Target, the RNA-binding protein KhpA from Clostridia: MSELVLFIAKSLVDNPDAVSVETKQDGDYTVIELHVAEGDMGKVIGKQGRIAKAIRTVVKAASVRENKKYMVEIA

Starting binder, a nanobody: QVQLVESGGGLVQAGGSLRLSCAASGSISDEDFMGWYRQAPGKQRELVAAIDRNIIILYADSVKGRFTISRDNAKNTVYLQMNSLKPGDTAVYYCNLLMYYDDDMYDYWGQGTQVTVSS

Folding the sequences together gives this model.
Amino acid sequence: MSELVLFIAKSLVDNPDAVSVETKQDGDYTVIELHVAEGDMGKVIGKQGRIAKAIRTVVKAASVRENKKYMVEIA
Amino acid sequence: QVQLVESGGGLVQAGGSLRLSCAASGSISDEDFMGWYRQAPGKQRELVAAIDRNIIILYADSVKGRFTISRDNAKNTVYLQMNSLKPGDTAVYYCNLLMYYDDDMYDYWGQGTQVTVSS
Repeated sequence: MSELVLFIAKSLVDNPDAVSVETKQDGDYTVIELHVAEGDMGKVIGKQGRIAKAIRTVVKAASVRENKKYMVEIA
Repeated sequence: QVQLVESGGGLVQAGGSLRLSCAASGSISDEDFMGWYRQAPGKQRELVAAIDRNIIILYADSVKGRFTISRDNAKNTVYLQMNSLKPGDTAVYYCNLLMYYDDDMYDYWGQGTQVTVSS
């Protein structure tokens, strides 16, 4: 799951080499911790929300397929 | 028409904690983000934290690990728990709702609440 979130983020930000991902467990949630460059933070929720929409779509599908709860924290 | 009602700011010593809240009226979709931006004197307004209804949380790098955003979907309210506050966190904090329509985005802003962290 984290690898797919990483791929999506790298494909859509201006600074793909600064993108990294980690995972942690927080209660019932598996939390995908995505790091992006400061200048790319605005693109995540920016015009039309393309990055956020792509991440949401993939994570929702994986949650159903795997019967798991996921969250994505972006910093 | 969406209205945002903020509360919770104030003066606190470094190392202290504050909790901000923001309640939104009106209809909000699963893709919309609520959160906070902040602006210190002479600086540009910057994102602090944002959360949608489902999956995604954003934090500025400077607050990650110290601030926690959460939401109460029944009340359309988001909360920002600010721990381990530093003088550099001093700013006016603005609640923000970012709504997506078709190909456009619309920002709605609260009036702002002052947070002052003394050393």

The site spans a target strand (Y70 to A75), a helical surface (including M41, V44, I45, A52, R56 and K60) and a loop (G46 to G49). The nanobody's CDR2 pairs with the strand through backbone hydrogen bonds and lays side chains against the helices. CDR1 also meets the helices, while CDR3 reaches target I45 and the loop.

Each chain is numbered sequentially, without an antibody scheme, and residues belong to the binder unless marked as the target's. All structures and outcomes come from a model's predictions and scoring, not from measurement. Each variant is built on and compared with the template, the best design so far.

## Variant 1

Q: What does N54E/D104G do?

A: It gives a predicted gain and becomes the template. N54 has no stable partner, whereas E54 forms salt bridges from CDR2 to target R56 and K60. In CDR3, D104 makes no lasting contact and G104 only grazes target Q48. Charge pairing is a plausible reason, though the two changes are not tested separately.

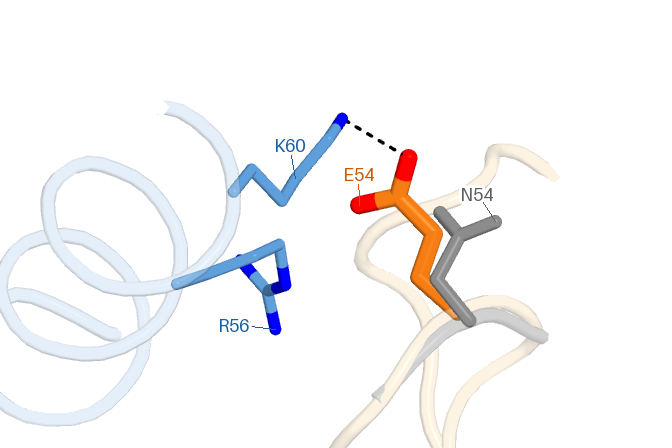
N54E beside target R56 and K60, with the old side chain gray, the new one orange and target residues blue. These views use one predicted model apiece and draw its polar contacts as dashes; the text follows the consensus of the predictions, so the two can differ.

## Variant 2

Q: How does M105Q fare in CDR3?

A: It is superior by the score and is carried forward. M105 rests against target G46 and Q48. Glutamine still meets target G46 and adds hydrogen bonds to the backbone of target K47 and Q48, suggesting that an amide suits this loop's exposed polar groups. D102 also gains a hydrogen bond to target Q48.

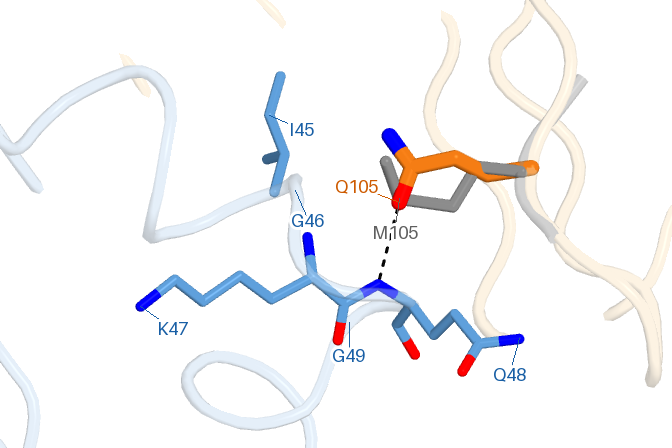
M105Q with target I45, G46, K47, Q48 and G49.

## Variant 3

Q: Does R53G matter in CDR2?

A: It is predicted to be harmless, and the template stays. Neither residue engages the target steadily. The salt bridge from E54 to target R56 and the bond from D102 to target Q48 disappear, so neither seems essential.

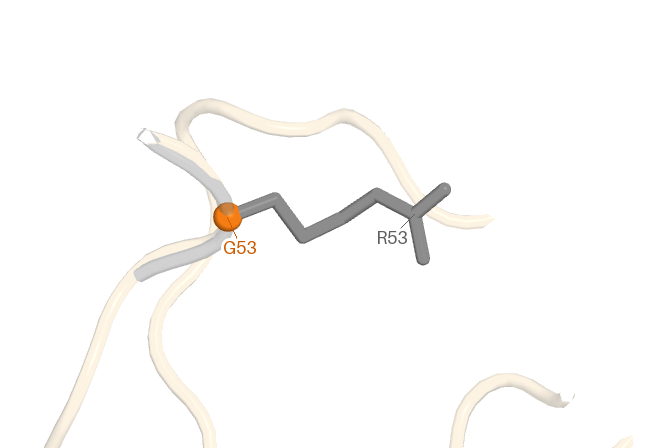
R53G, with no target residue near enough to draw.

## Variant 4

Q: What follows from E54Q/I55R/L98N?

A: A predicted loss follows, so the changes are dropped. Q54 hydrogen-bonds to target K60 but gives up both salt bridges. R55 trades isoleucine's packing against target R56, V59 and M71 for a hydrogen bond to target S63. N98, like leucine, meets target I45. A more positive CDR2 may suit this basic patch poorly, but no single change can be blamed.

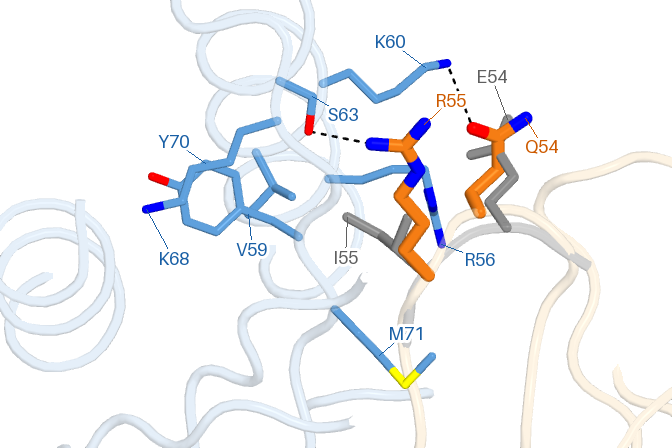
I55R and E54Q near target R56, V59, K60, S63 and M71.

## Variant 5

Q: What is the effect of D107P?

A: The score is about level, and the template is unchanged. Neither aspartate nor proline at this CDR3 position holds a contact with the target.

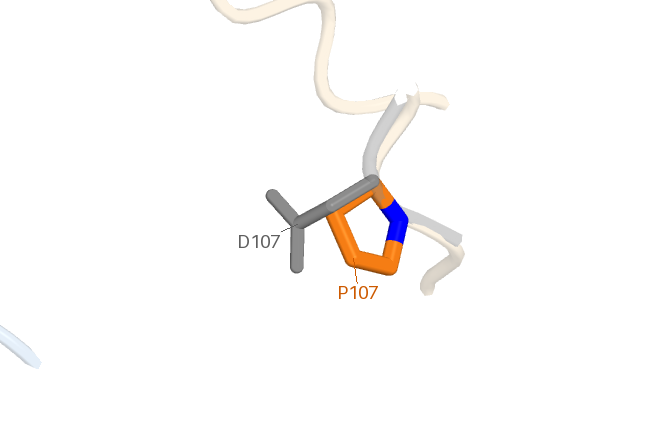
D107P, with no target residue within drawing range.

## Variant 6

Q: How does L98T/D102G/D107P compare?

A: This CDR3 set is predicted to be helpful and joins the template. T98 keeps leucine's contact with target I45, G102 loses the hydrogen bond to target Q48, and position 107 still has no partner. The contacts do not explain the gain.

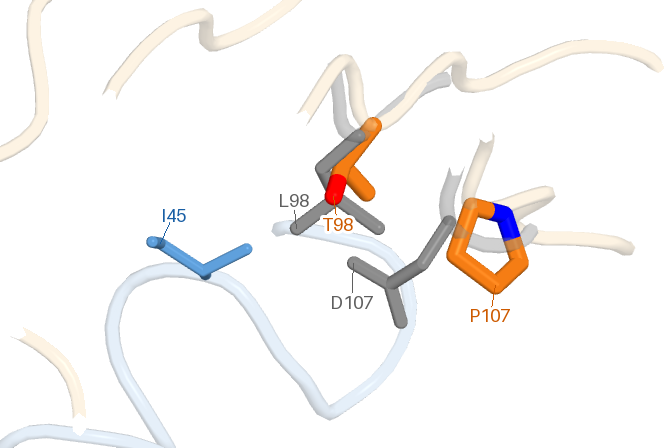
L98T and D107P with target I45.

## Variant 7

Q: What happens with I28V/E54Y/I55R?

A: The predicted loss is large, and the template stands. Y54 lies against target R56 and K60 but cannot pair with their charges. R55 leaves target R56 and V59 for target Y29, and I56 loses target A52. Position 28 in CDR1 stays out of contact. As in variant 4, lost charge pairing and hydrophobic packing may both contribute.

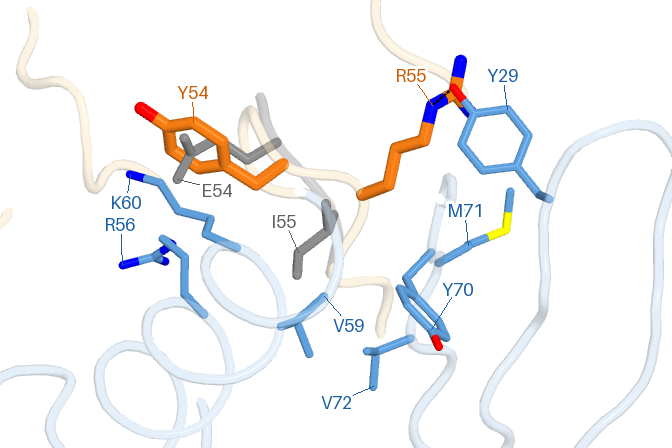
I55R and E54Y among target Y29, R56, V59, K60 and M71.

## Variant 8

Q: What does I56S do in CDR2?

A: It is far inferior by the score and is discarded. I56 nestles against target A52 and R56, but with serine the model cannot place the binder reliably. A small polar side chain probably leaves this hydrophobic space unfilled.

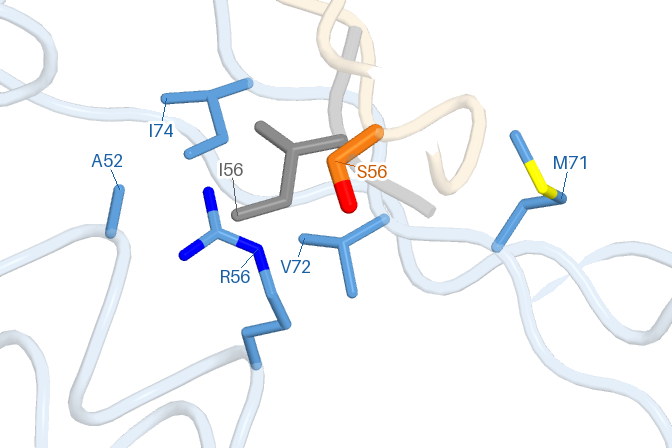
I56S laid onto the template's pose, with target A52, R56, M71, V72 and I74.

## Variant 9

Q: How does the design respond to L58W?

A: The change is predicted to be very harmful and is not kept. L58 in CDR2 fits against target M41, V44 and I45. The tryptophan variant has no trustworthy binding arrangement, perhaps because its rings are too bulky for this hydrophobic patch.

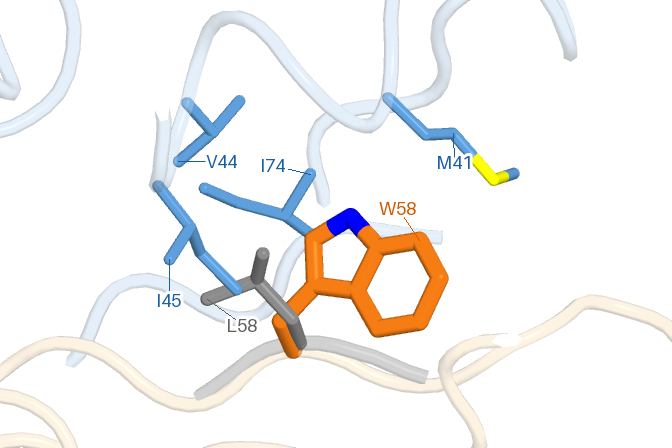
L58W with target M41, V44, I45 and I74.

## Variant 10

Q: What comes of I55L/Y59D/Y100T?

A: A large predicted loss leaves the template in place. L55 shifts from target R56, V59 and M71 to target K60 and V72. D59 keeps its backbone bond but puts a negative charge beside target E73, where tyrosine packs. T100 loses tyrosine's hydrogen bond to the target I45 backbone and its close fit against the loop. Any of these could contribute.

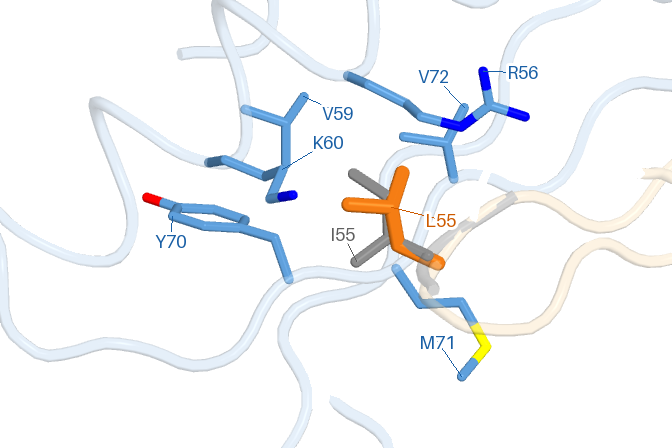
I55L near target R56, V59, K60, M71 and V72.

## Variant 11

Q: Where does E54D/L58I land?

A: It is inferior by the score and is set aside. D54 keeps the negative charge but forms neither salt bridge, only brushing target K60 and M71. I58 meets the same target residues as leucine. Aspartate's shorter reach may be the problem, although the branching of I58 could matter too.

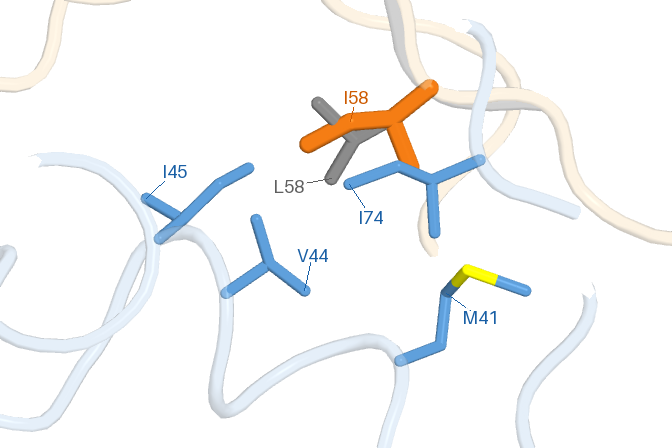
L58I beside target M41, V44, I45 and I74.

## Variant 12

Q: What does Y100I do in CDR3?

A: It brings a predicted loss, so Y100 stays. Tyrosine hydrogen-bonds to the target I45 backbone and lies against target I45, Q48 and G49. Isoleucine only skims them, presumably because it lacks the ring's reach and the hydroxyl.

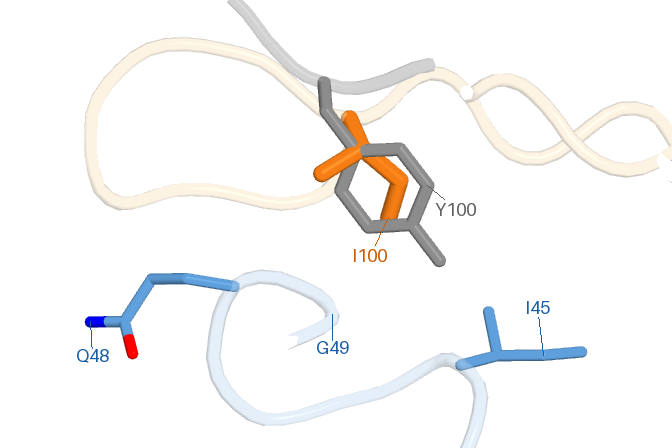
Y100I with target I45, Q48 and G49.

## Variant 13

Q: How does E54A/I56F/T98V perform?

A: It scores far below the template and is dropped. A54 loses both salt bridges, while V98 retains threonine's contact with target I45. F56 adds target I55, V72 and I74 to isoleucine's partners, so touching more residues does not guarantee a gain. The lost charge, crowding by the ring, or both may be responsible.

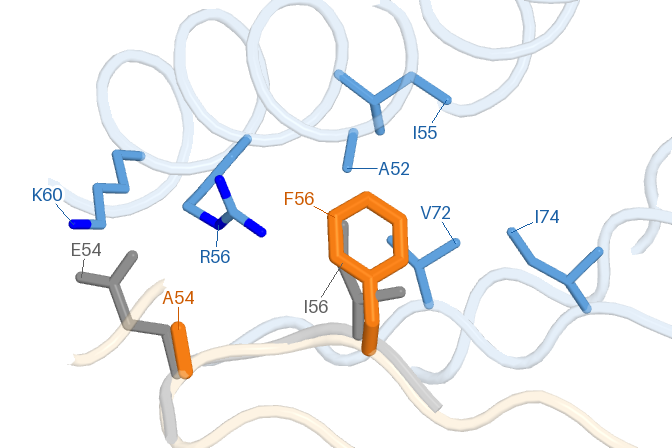
I56F and E54A with target A52, I55, R56, K60, V72 and I74.

## Variant 14

Q: What about E54H?

A: It is predicted to be harmful, and E54 is retained. Histidine makes no stable contact where glutamate bridges to target R56 and K60, and binder I55 loses target M71. This single change supports the inference that a long acidic side chain suits the position.

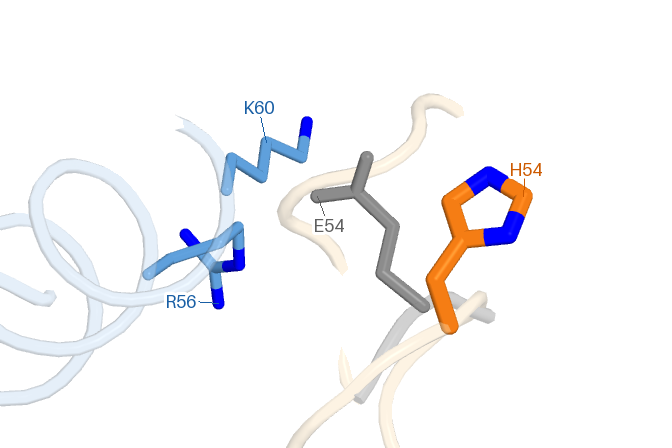
E54H beside target R56 and K60.

## Variant 15

Q: What results from F33L/I55F/Y100F?

A: The result is a large predicted loss, and the template holds. In CDR1, F33 covers target I45 and A52, whereas L33 hardly reaches the former. F55 keeps isoleucine's partners and adds target K60, while E54 loses packing against the basic pair. Without the hydroxyl, F100 loses its bond to target I45 and sits loosely. The three effects cannot be separated.

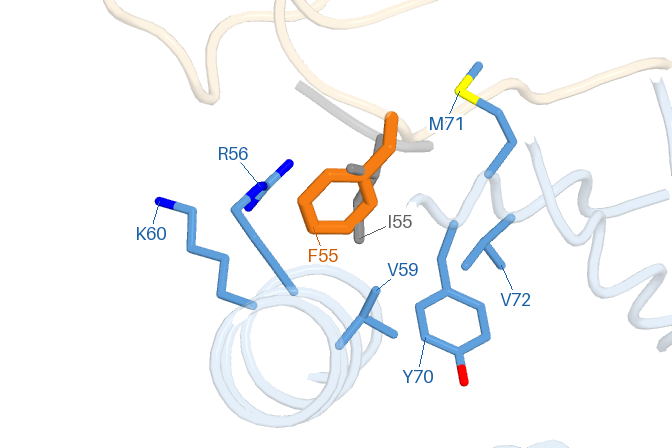
I55F near target R56, V59, K60, M71 and V72.

## Variant 16

Q: How does A50S fare in CDR2?

A: It is about neutral by the score, so the template keeps A50. Alanine and serine both make only glancing contact with target I45, and the hydroxyl finds no target partner.

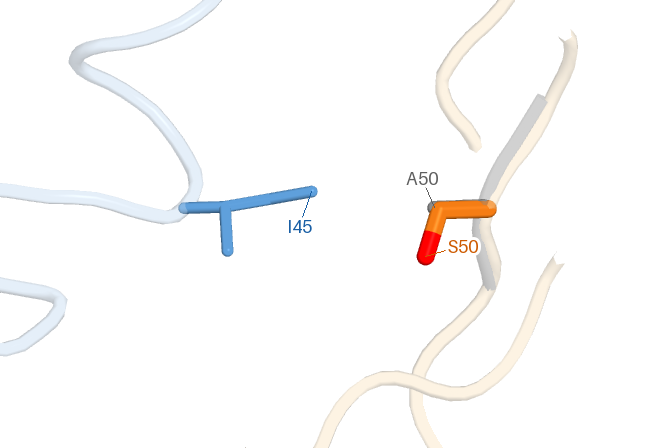
A50S with target I45.

## The resulting design

The best design overall is variant 6: QVQLVESGGGLVQAGGSLRLSCAASGSISDEDFMGWYRQAPGKQRELVAAIDREIIILYADSVKGRFTISRDNAKNTVYLQMNSLKPGDTAVYYCNLTMYYGDGQYPYWGQGTQVTVSS

It carries N54E/L98T/D102G/D104G/M105Q/D107P, is far superior to the start by the score, and has a confidently predicted interface.

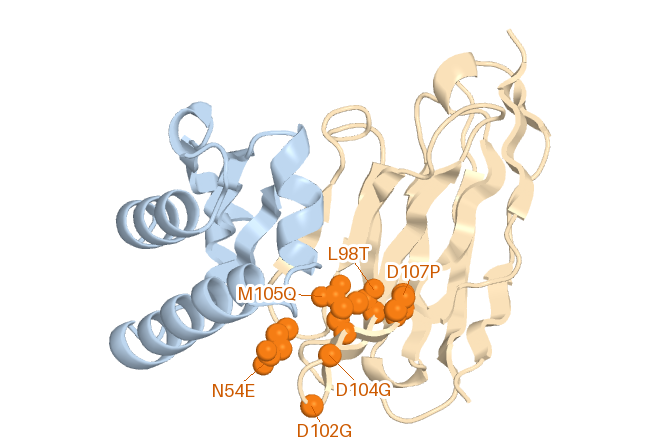
The final complex, with the target pale blue, the binder pale orange and side chains that differ from the start as orange spheres.

The predictions favor a CDR2 that pairs with the target strand, with the backbones of I55, I57 and Y59 bonding to target V72 and I74. Medium-sized hydrophobic side chains at 55, 56 and 58 fit the helices, with the clearest evidence at 56 and 58. F33, L47 and T98 help surround target I45.

Around this core, they favor well-placed polar groups. D52 pairs with target R56, and glutamate at 54 reaches both target R56 and K60. In CDR3, tyrosine at 100 and glutamine at 105 hydrogen-bond to the target backbone in and beside the loop.

The predictions argue against serine at 56, tryptophan at 58, histidine at 54 and isoleucine at 100. Less certainly, because they appear only in combinations, they also disfavor other replacements of E54 or Y100, arginine at 55, and an acid at 59 beside target E73.